# Antibody Fv designs against an HTH arsR-type domain-containing protein

Target sequence: MVQFVHPARQDITLAGVLAALADPARLMIVKSLIGQKDCMSCTAAAPCPDMAKSTLSNHFRVLREAGLIHTTKQGVEHRNAVRVADINARFPGLLKTILKHADE

Starting Fv, numbered sequentially along each chain: VH: QVQLVQSGAEVKKPGASVKVSCKASGYNFKHGTMNWMRQAPGQGLEWMGWIDTSIDIPTYADKFQGRVTFTLDTSISTAYMELSRLRSDDTAVYYCARLYYDDYLSGYPDIWGQGTLVTVSS VL: DVVMTQSPLSLPVTLGQPASISCRSSQSLVDEAGNIYLHWYLQKPGQSPQLLIYELSNRYSGVPDRFSGSGSGTDFTLKISRVEAEDVGVYYCMQDLDLPYTFGQGTKLEIK

Here is the predicted structure of the unmutated complex.
């Protein structure tokens, strides 16, 4: 059984979050997840339609292990949501500041 | 149109538990947190914690850790707060309050339920 | 815990006159990037709290422009330019920088 690794809020590090968001594709994935009112599949959140599935899956793993997203299995699909409350509690203002400048 | 409607007042004996419901309408229930506050008679406001409604993960203030449980039924957009091992000093009005994320994932409690009086008496 | 201290705790005001409520935090609620973690609520008699001012100075929807918030660092002020009868109640400042979220003790505004 595939087991998703999600760090506890207290184990989320600033360096981990920043490293995970330093990749433009991962930043776009986070923005896509935020723009949805519900959880998204990996394919629906892809930054471009041509991205290889293995590359996309790795981006989600990096985000998940950094503590930025929560992944659950729902039937045959994986559902992803940003862990907004945990990141905001751990690093007040960080997500807001990043998102205000994310179009660069 | 955004509305939080709470369950009715309750009278409990010491040692019992109480479960308060908070039904949300008029907004995307899974885009934010549901916060719980209480207010003892004649006293100020006290934050008890929240539940992240997108991922069903609660956070409790240390004072209530071990006695309070937050749960969701997302199919009916309803949050629940259960407080166990009640004492007389748990007599208070209990409020739910939504925190709805803006475009930059910031938020603050903006819409409050009408409150639920819980009276604990021997 | 971030301690929020309000003054005065009781504020009798003549109808039509200005009112000012002070709130002080035990640590800064305004960071170098301009993020602000201070909000004001009014609880009218027999009602649940309602948001007045969010993030220091922004009026919530439907809040009259006679209400304004200001401050910096650890010192914050809510002002009412001309008090009306509907402004009676208890005013609370609240911080959401650090868990647990904390409120000031409340300032009870009354018409004298």
């Amino acid at each position: 059984m595939v087991q998703f690794v999600h760090p506890a809020r207290q184990d989320i590090t600033l360096a981990g979050v920043l490293a995970a968001l330093a990749d433009p594709a991962r930043l776009m994935i986070v923005k896509s997840l935020i723009g949805q009112k519900d959880c998204m599949s990996c394919t629906a959140a892809a930054p471009c339609p041509d991205m290889a599935k293995s590359t996309l899956s790795n981006h989600f793993r990096v985000l998940r292990e950094a503590g930025l997203i929560h992944t659950t299995k729902q039937g045959v699909e994986h559902r992803n949501a940003v862990r907004v409350a945990d990141i905001n509690a751990r690093f007040p203002g960080l997500l807001k500041t990043i998102l205000k400048h994310a179009d660069e | 149109q955004v509305q939080l409607v709470q369950s009715g007042a309750e009278v409990k004996k010491p040692g019992a538990s109480v479960k308060v419901s908070c039904k949300a309408s008029g907004y995307n229930f899974k885009h934010g947190t549901m916060n719980w506050m209480r207010q003892a008679p004649g006293q100020g406001l006290e934050w008890m914690g929240w539940i992240d409604t997108s991922i069903d993960i609660p956070t409790y203030a240390d004072k209530f850790q071990g006695r309070v449980t937050f749960t969701l039924d997302t199919s009916i957009s309803t949050a629940y707060m259960e407080l166990s091992r009640l004492r007389s000093d748990d007599t208070a009005v209990y409020y739910c309050a939504r925190l709805y994320y803006d475009d930059y994932l910031s938020g603050y409690p903006d819409i409050w339920g009408q409150g639920t009086l819980v009276t604990v008496s021997s | 815990d971030v301690v929020m201290t309000q003054s005065p705790l009781s504020l009798p005001v003549t109808l039509g006159q200005p009112a000012s409520i002070s709130c002080r935090s035990s640590q800064s609620l305004v960071d170098e990037a301009g993020n602000i973690y201070l909000h004001w609520y009014l609880q009218k008699p027999g009602q649940s709290p309602q948001l007045l001012i969010y993030e220091l100075s922004n009026r919530y929807s439907g809040v009259p422009d006679r209400f304004s918030g200001s401050g910096s660092g650890t010192d914050f002020t809510l002002k009412i330019s001309r008090v009306e009868a509907e402004d009676v109640g208890v005013y609370y400042c609240m911080q959401d920088l650090d868990l647990p979220y904390t409120f000031g003790q409340g300032t009870k505004l009354e018409i004298k």

All structures and binding outcomes here were computed, with no experimental measurements behind them.

## VL L99Y

With VL L99Y in place, the design was predicted to bind far worse than the starting template. In CDR-L3, Leu99 had only grazed target Arg9 and Ala89, and with tyrosine no reliable pose emerged. The larger ring may not have fitted at this edge of the interface.

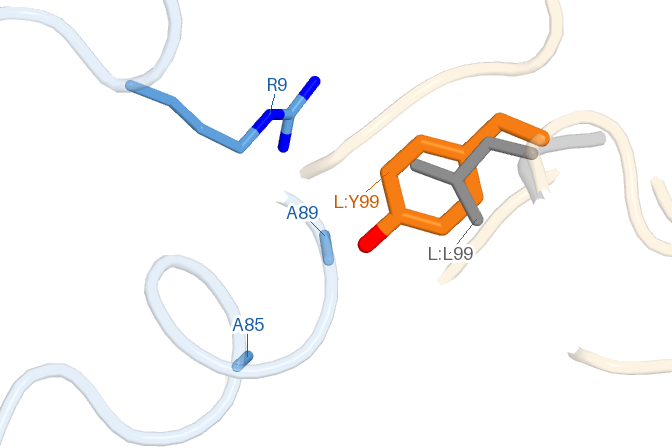
VL L99Y is laid onto the template's pose, with the old side chain gray, the new one orange and target Arg9, Ala85 and Ala89 blue. Throughout, dashed lines are the polar contacts of just the one model drawn; a bond that most other predictions lack is treated as absent in the text.

## VL N35W

Carrying VL N35W, the design improved in predicted binding and became the template. Asn35 in CDR-L1 had hydrogen-bonded to target Thr97. Tryptophan kept that bond and also lay against target Lys96 and Lys100, whose long aliphatic stems suit an aromatic ring. Elsewhere, VH Ser106 gained contact with target Lys96, while VL Asp31 met target Pro92 and hydrogen-bonded to the Gly93 backbone. This broader contact probably explained the gain.

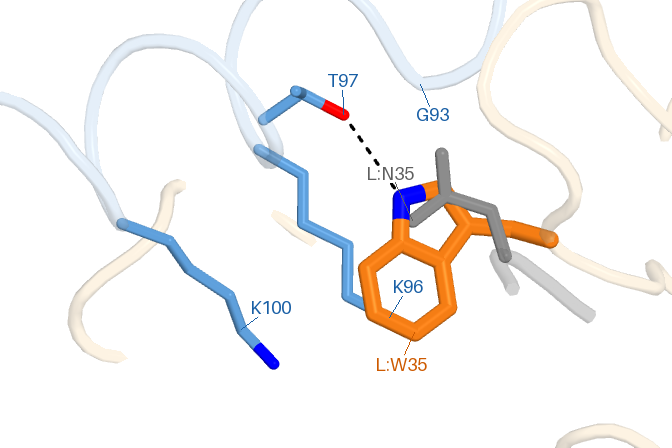
VL N35W is shown with target Gly93, Lys96, Thr97 and Lys100.

## VH K30N, VH L105W and VL D31L

The predicted effect of VH K30N, VH L105W and VL D31L was strongly unfavorable, and the complex could not be placed with confidence. VH Lys30 had sat near the like-charged target Arg79. VH Leu105 in CDR-H3 had nestled against target Ile34, Val84 and Leu99, with a backbone hydrogen bond to Asn88. Tryptophan may have overfilled that hydrophobic patch, and leucine could not replace the hydrogen bond of VL Asp31, but no change was isolated.

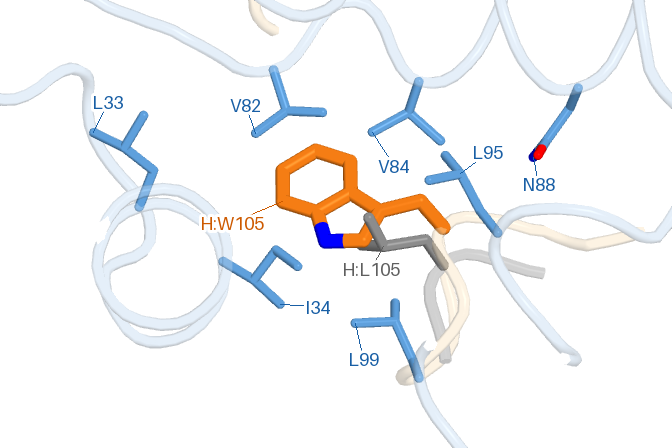
VH L105W is overlaid on the template's pose near target Ile34, Val84, Asn88 and Leu99.

## VL E32L

With VL E32L, the design was expected to bind far worse than the template. Glu32 in CDR-L1 had only brushed target Pro92, yet the leucine variant had no dependable pose. So slight a contact did not explain the loss.

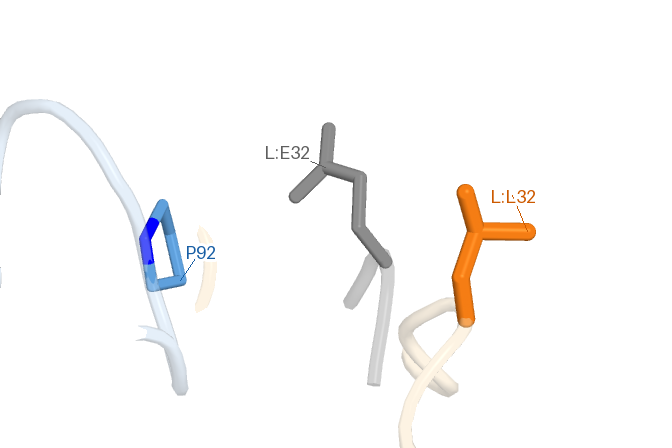
VL E32L is overlaid on the template's pose beside target Pro92.

## VH Y104M, VL W35Q and VL L99Y

Carrying VH Y104M, VL W35Q and VL L99Y, the design was severely impaired in modelled binding and lacked a convincing pose. Two aromatic rings were removed: VH Tyr104 had covered target Lys96, Leu99 and Lys100, and VL Trp35 had shared both lysines. However, VL L99Y had already been damaging alone, so the result could not establish that either ring was needed.

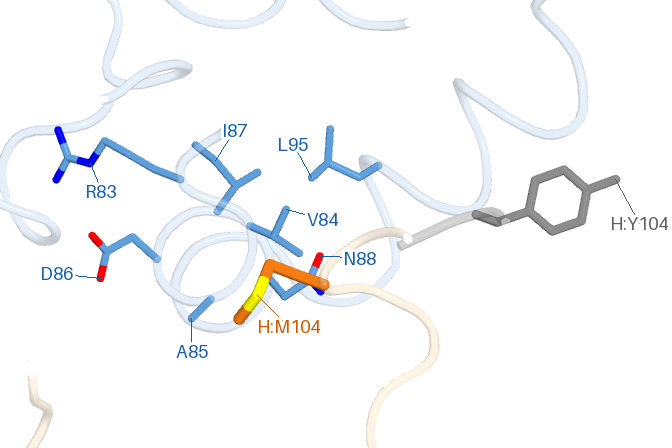
VH Y104M is overlaid on the template's pose with target Val84, Ala85, Asn88 and Leu95.

## VH I55Q

The computed effect of VH I55Q on binding was strongly unfavorable. Ile55 in CDR-H2 had rested against His70 on a target strand, and glutamine left the pose uncertain. A flexible, polar amide was probably a poor substitute for a branched hydrocarbon against that ring.

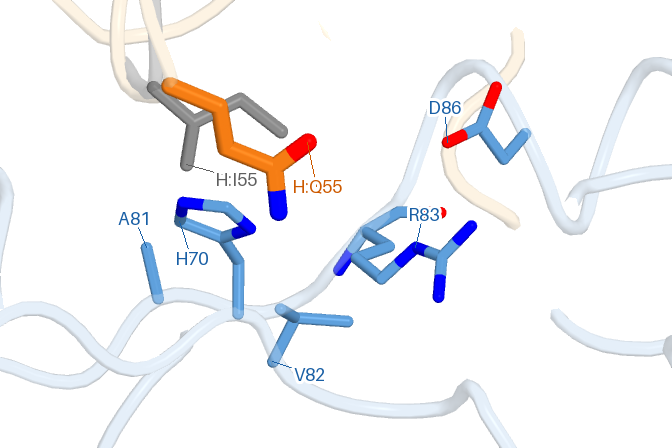
VH I55Q is overlaid on the template's pose near target His70, Ala81 and Arg83.

## VL E32V

With VL E32V in place, predicted binding fell far below the template's, and no trustworthy pose was found. Like leucine, valine replaced an acid at the fringe of target Pro92 with a hydrophobic group. This template may have depended on the charge or polarity of VL Glu32, although its contacts did not show why.

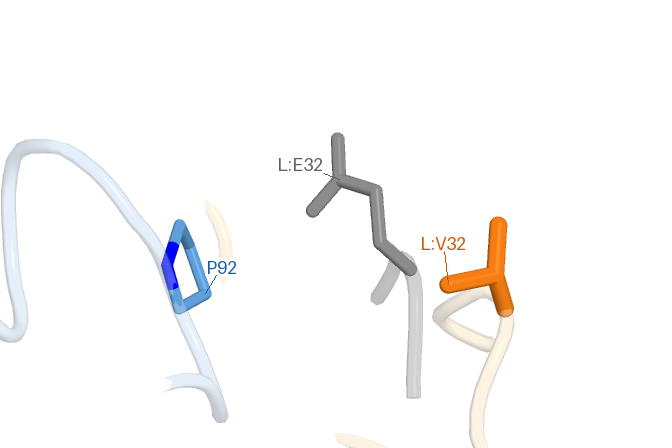
VL E32V is overlaid on the template's pose beside target Pro92.

## VH I55H, VH Y101L and VL D31L

Carrying VH I55H, VH Y101L and VL D31L, the design was greatly weakened in predicted binding, with no settled pose. VH Tyr101 in CDR-H3 had lain against target Val84 and hydrogen-bonded to the Ala85 backbone. VH Ile55 had met target His70, and VL Asp31 had engaged target Pro92 and Gly93. With three contact sites altered together, the loss could not be assigned to any one.

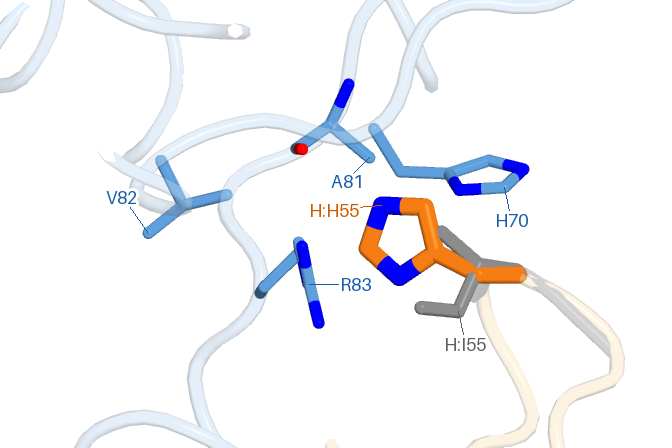
VH I55H is overlaid on the template's pose near target His70, Ala81, Val82 and Arg83.

## VH T59E

The predicted effect of VH T59E was unfavorable. Thr59 in CDR-H2 had hydrogen-bonded to target Arg9, and glutamate formed a salt bridge in its place. Meanwhile, VH Trp50 lost contact with target Ala89. Pairing charges costs them some hydration, and the bridge may not have repaid both that cost and the lost packing.

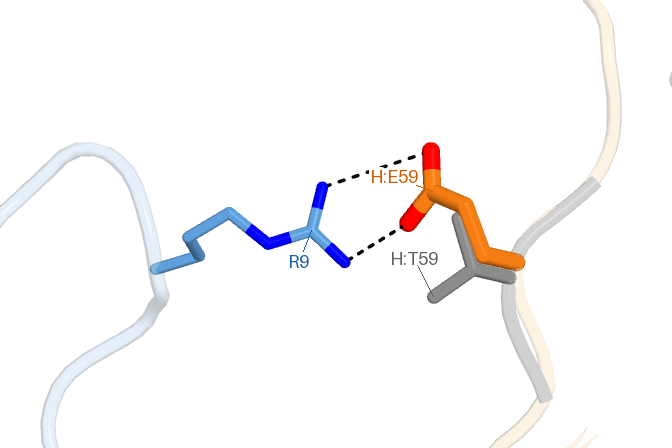
VH T59E is shown with target Arg9.

## VH S106H

With VH S106H, the design was predicted to bind far worse. This CDR-H3 position touched target Lys96 as either serine or histidine. VL Leu99 gained contact with target Ala89, while VL Ala33 lost contact with target Thr97. The bulkier ring may have shifted the neighboring loops, but these modest differences did not account for so large a drop.

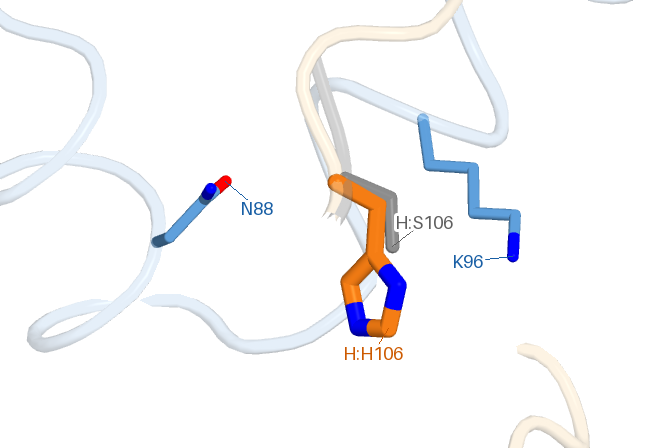
VH S106H is shown with target Asn88 and Lys96.

## VH K30R, VL E32L and VL W35D

Carrying VH K30R, VL E32L and VL W35D, the design improved in predicted binding and became the template. VL Leu32 settled against target Phe91, Pro92, Gly93 and Leu94, with a hydrogen bond between its backbone and that of Pro92. VL Asp35 traded the tryptophan's contacts for a salt bridge to target Lys96. VL Asp31 also paired with that lysine, and exchanged its hydrogen bond to target Gly93 for packing.

VH Arg30 remained near the like-charged target Arg79, to which VH Ser54 gained a backbone hydrogen bond. VH Trp50 and Ser106 lost contact with target Ala89 and Lys96, respectively.

Since VL E32L alone had been strongly unfavorable, its effect depended on context. One possibility was that VL Asp35 restored the negative charge removed from CDR-L1, but the gain belonged to the three changes together.

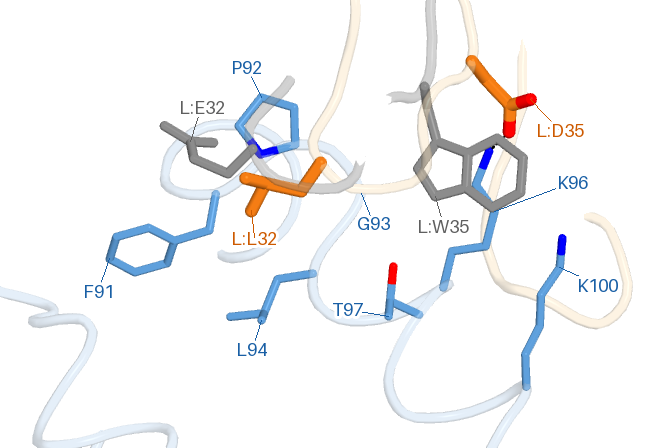
VL E32L and VL W35D are shown with target Phe91 to Leu94, Lys96, Thr97 and Lys100.

## VL L99W

The modelled effect of VL L99W on binding was strongly unfavorable. In this template VL Leu99 sat against target Ala89, and tryptophan gave no credible pose. Together with the tyrosine result, this suggested too little room for a large aromatic ring.

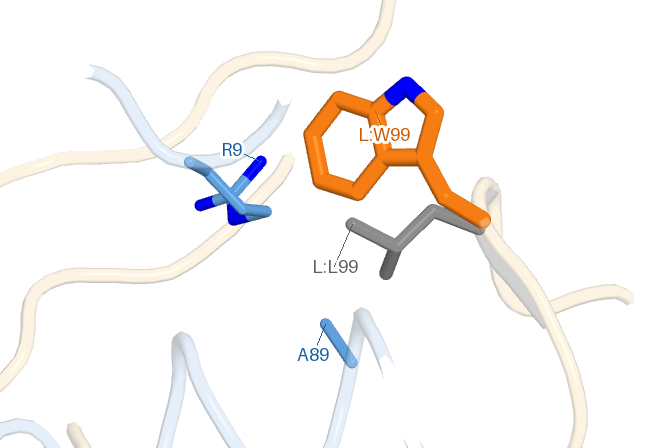
VL L99W is overlaid on the template's pose near target Arg9 and Ala89.

## VH Y100F

With VH Y100F, the design was expected to bind about as well as the template, which was retained. Tyr100 in CDR-H3 had only skimmed target Lys37, and phenylalanine made no consistent contact. The hydroxyl apparently contributed little.

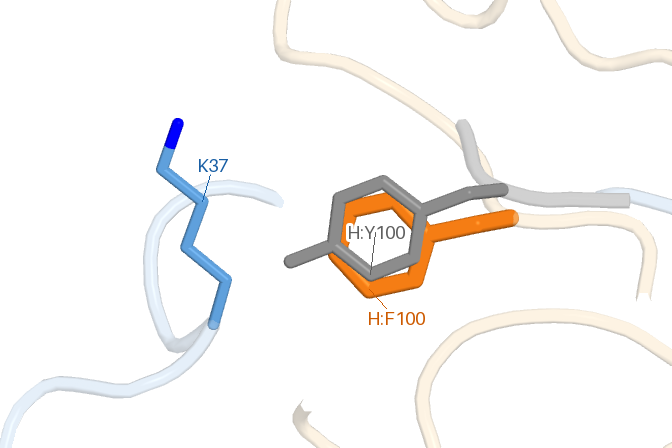
VH Y100F is shown with target Lys37.

## VH Y101N

Carrying VH Y101N, the design was severely impaired in predicted binding and could not be positioned reliably. VH Tyr101 had covered target Val84 while hydrogen-bonding to the Ala85 backbone. Asparagine can also form hydrogen bonds, but probably lacked the reach and nonpolar surface to serve both roles on this helix.

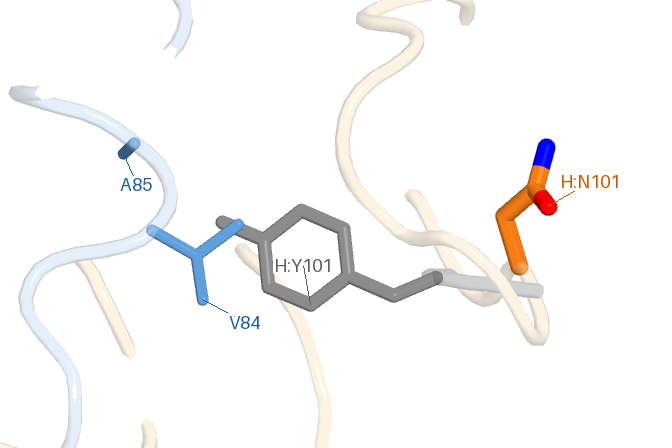
VH Y101N is overlaid on the template's pose beside target Val84 and Ala85.

## VH T33N, VH D52Y and VH S54Y

The combined effect of VH T33N, D52Y and S54Y was computed to be strongly unfavorable, leaving the pose unresolved. VH Thr33 and Asp52 had made only glancing contact with target Ala85, while the VH Ser54 backbone had hydrogen-bonded to target Arg79. Two new tyrosines may have crowded or reshaped CDR-H2, though none of these changes was tested separately.

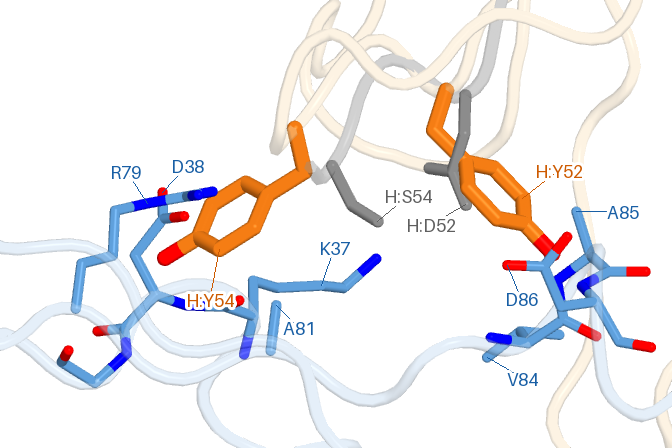
VH S54Y and D52Y are overlaid on the template's pose near target Lys37, Arg79 and Ala85.

## VL Y37Q

With VL Y37Q in place, the design was predicted to bind better and became the template. Tyr37 in CDR-L1 had originally hydrogen-bonded to the backbone of target Pro92 and Gly93, but by this stage it only grazed Gly93 and Lys96. Glutamine likewise scarcely reached target Lys96. The contacts did not explain the gain, although a slimmer side chain may have suited the altered loop.

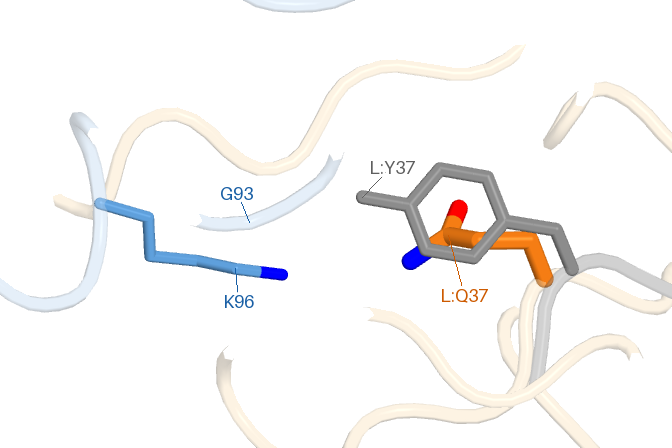
VL Y37Q is shown with target Gly93 and Lys96.

## VL L32A

Carrying VL L32A, the design was essentially unchanged in predicted binding, and the template kept leucine. Alanine lost the packing against target Phe91, Pro92 and Leu94 but preserved the Gly93 contact and the backbone hydrogen bond to Pro92. Backbone placement therefore seemed to matter more here than side-chain size.

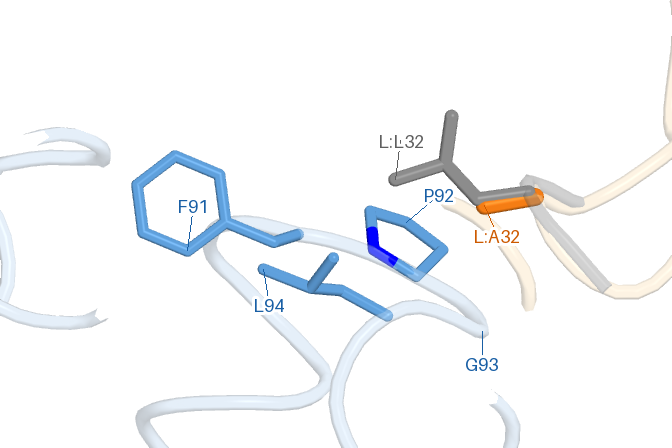
VL L32A is shown with target Phe91, Pro92, Gly93 and Leu94.

## VH K30R with VL E32L, N35D and Y37Q

The best design overall carried these four changes from the start. It was predicted to bind far better than the starting Fv, with a confidently modelled interface.

Final sequence: VH: QVQLVQSGAEVKKPGASVKVSCKASGYNFRHGTMNWMRQAPGQGLEWMGWIDTSIDIPTYADKFQGRVTFTLDTSISTAYMELSRLRSDDTAVYYCARLYYDDYLSGYPDIWGQGTLVTVSS VL: DVVMTQSPLSLPVTLGQPASISCRSSQSLVDLAGDIQLHWYLQKPGQSPQLLIYELSNRYSGVPDRFSGSGSGTDFTLKISRVEAEDVGVYYCMQDLDLPYTFGQGTKLEIK

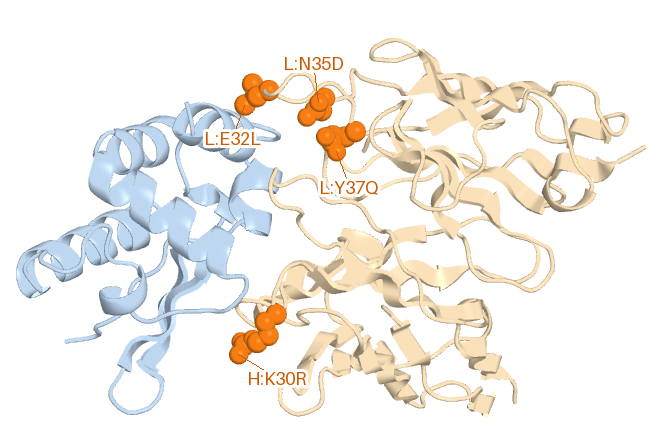
The final complex is shown with the target pale blue, the binder pale orange and the side chains that differ from the start as orange spheres.

## What the predictions favored

In VL, the predictions favored a CDR-L1 lying along the target's Phe91 to Gly93 loop, with acids at VL 31 and 35 paired to target Lys96. Tryptophan at VL 35 had also outperformed asparagine, so that region accepted either aromatic packing or complementary charge. VL 32 took leucine or alanine with VL Asp35 and VH Arg30 present, and glutamine was preferred to tyrosine at VL 37 in that setting. Leucine suited VL 99, beside target Ala89.

In VH, the favored design kept tyrosine at 101 against target Val84, isoleucine at 55 against target His70, and a neutral threonine at 59 bonded to target Arg9. VH Leu105 occupied the patch formed by target Ile34, Leu95, Lys96 and Leu99, though it was never varied alone. VH Asn28, His31 and Asp103 engaged target Lys37 and went untested.

The predictions argued against large aromatics at VL 99, histidine at VH 106, amides at VH 55 or 101, and a hydrophobic replacement for VL Glu32 made on its own. They also disfavored glutamate at VH 59, despite the salt bridge it formed.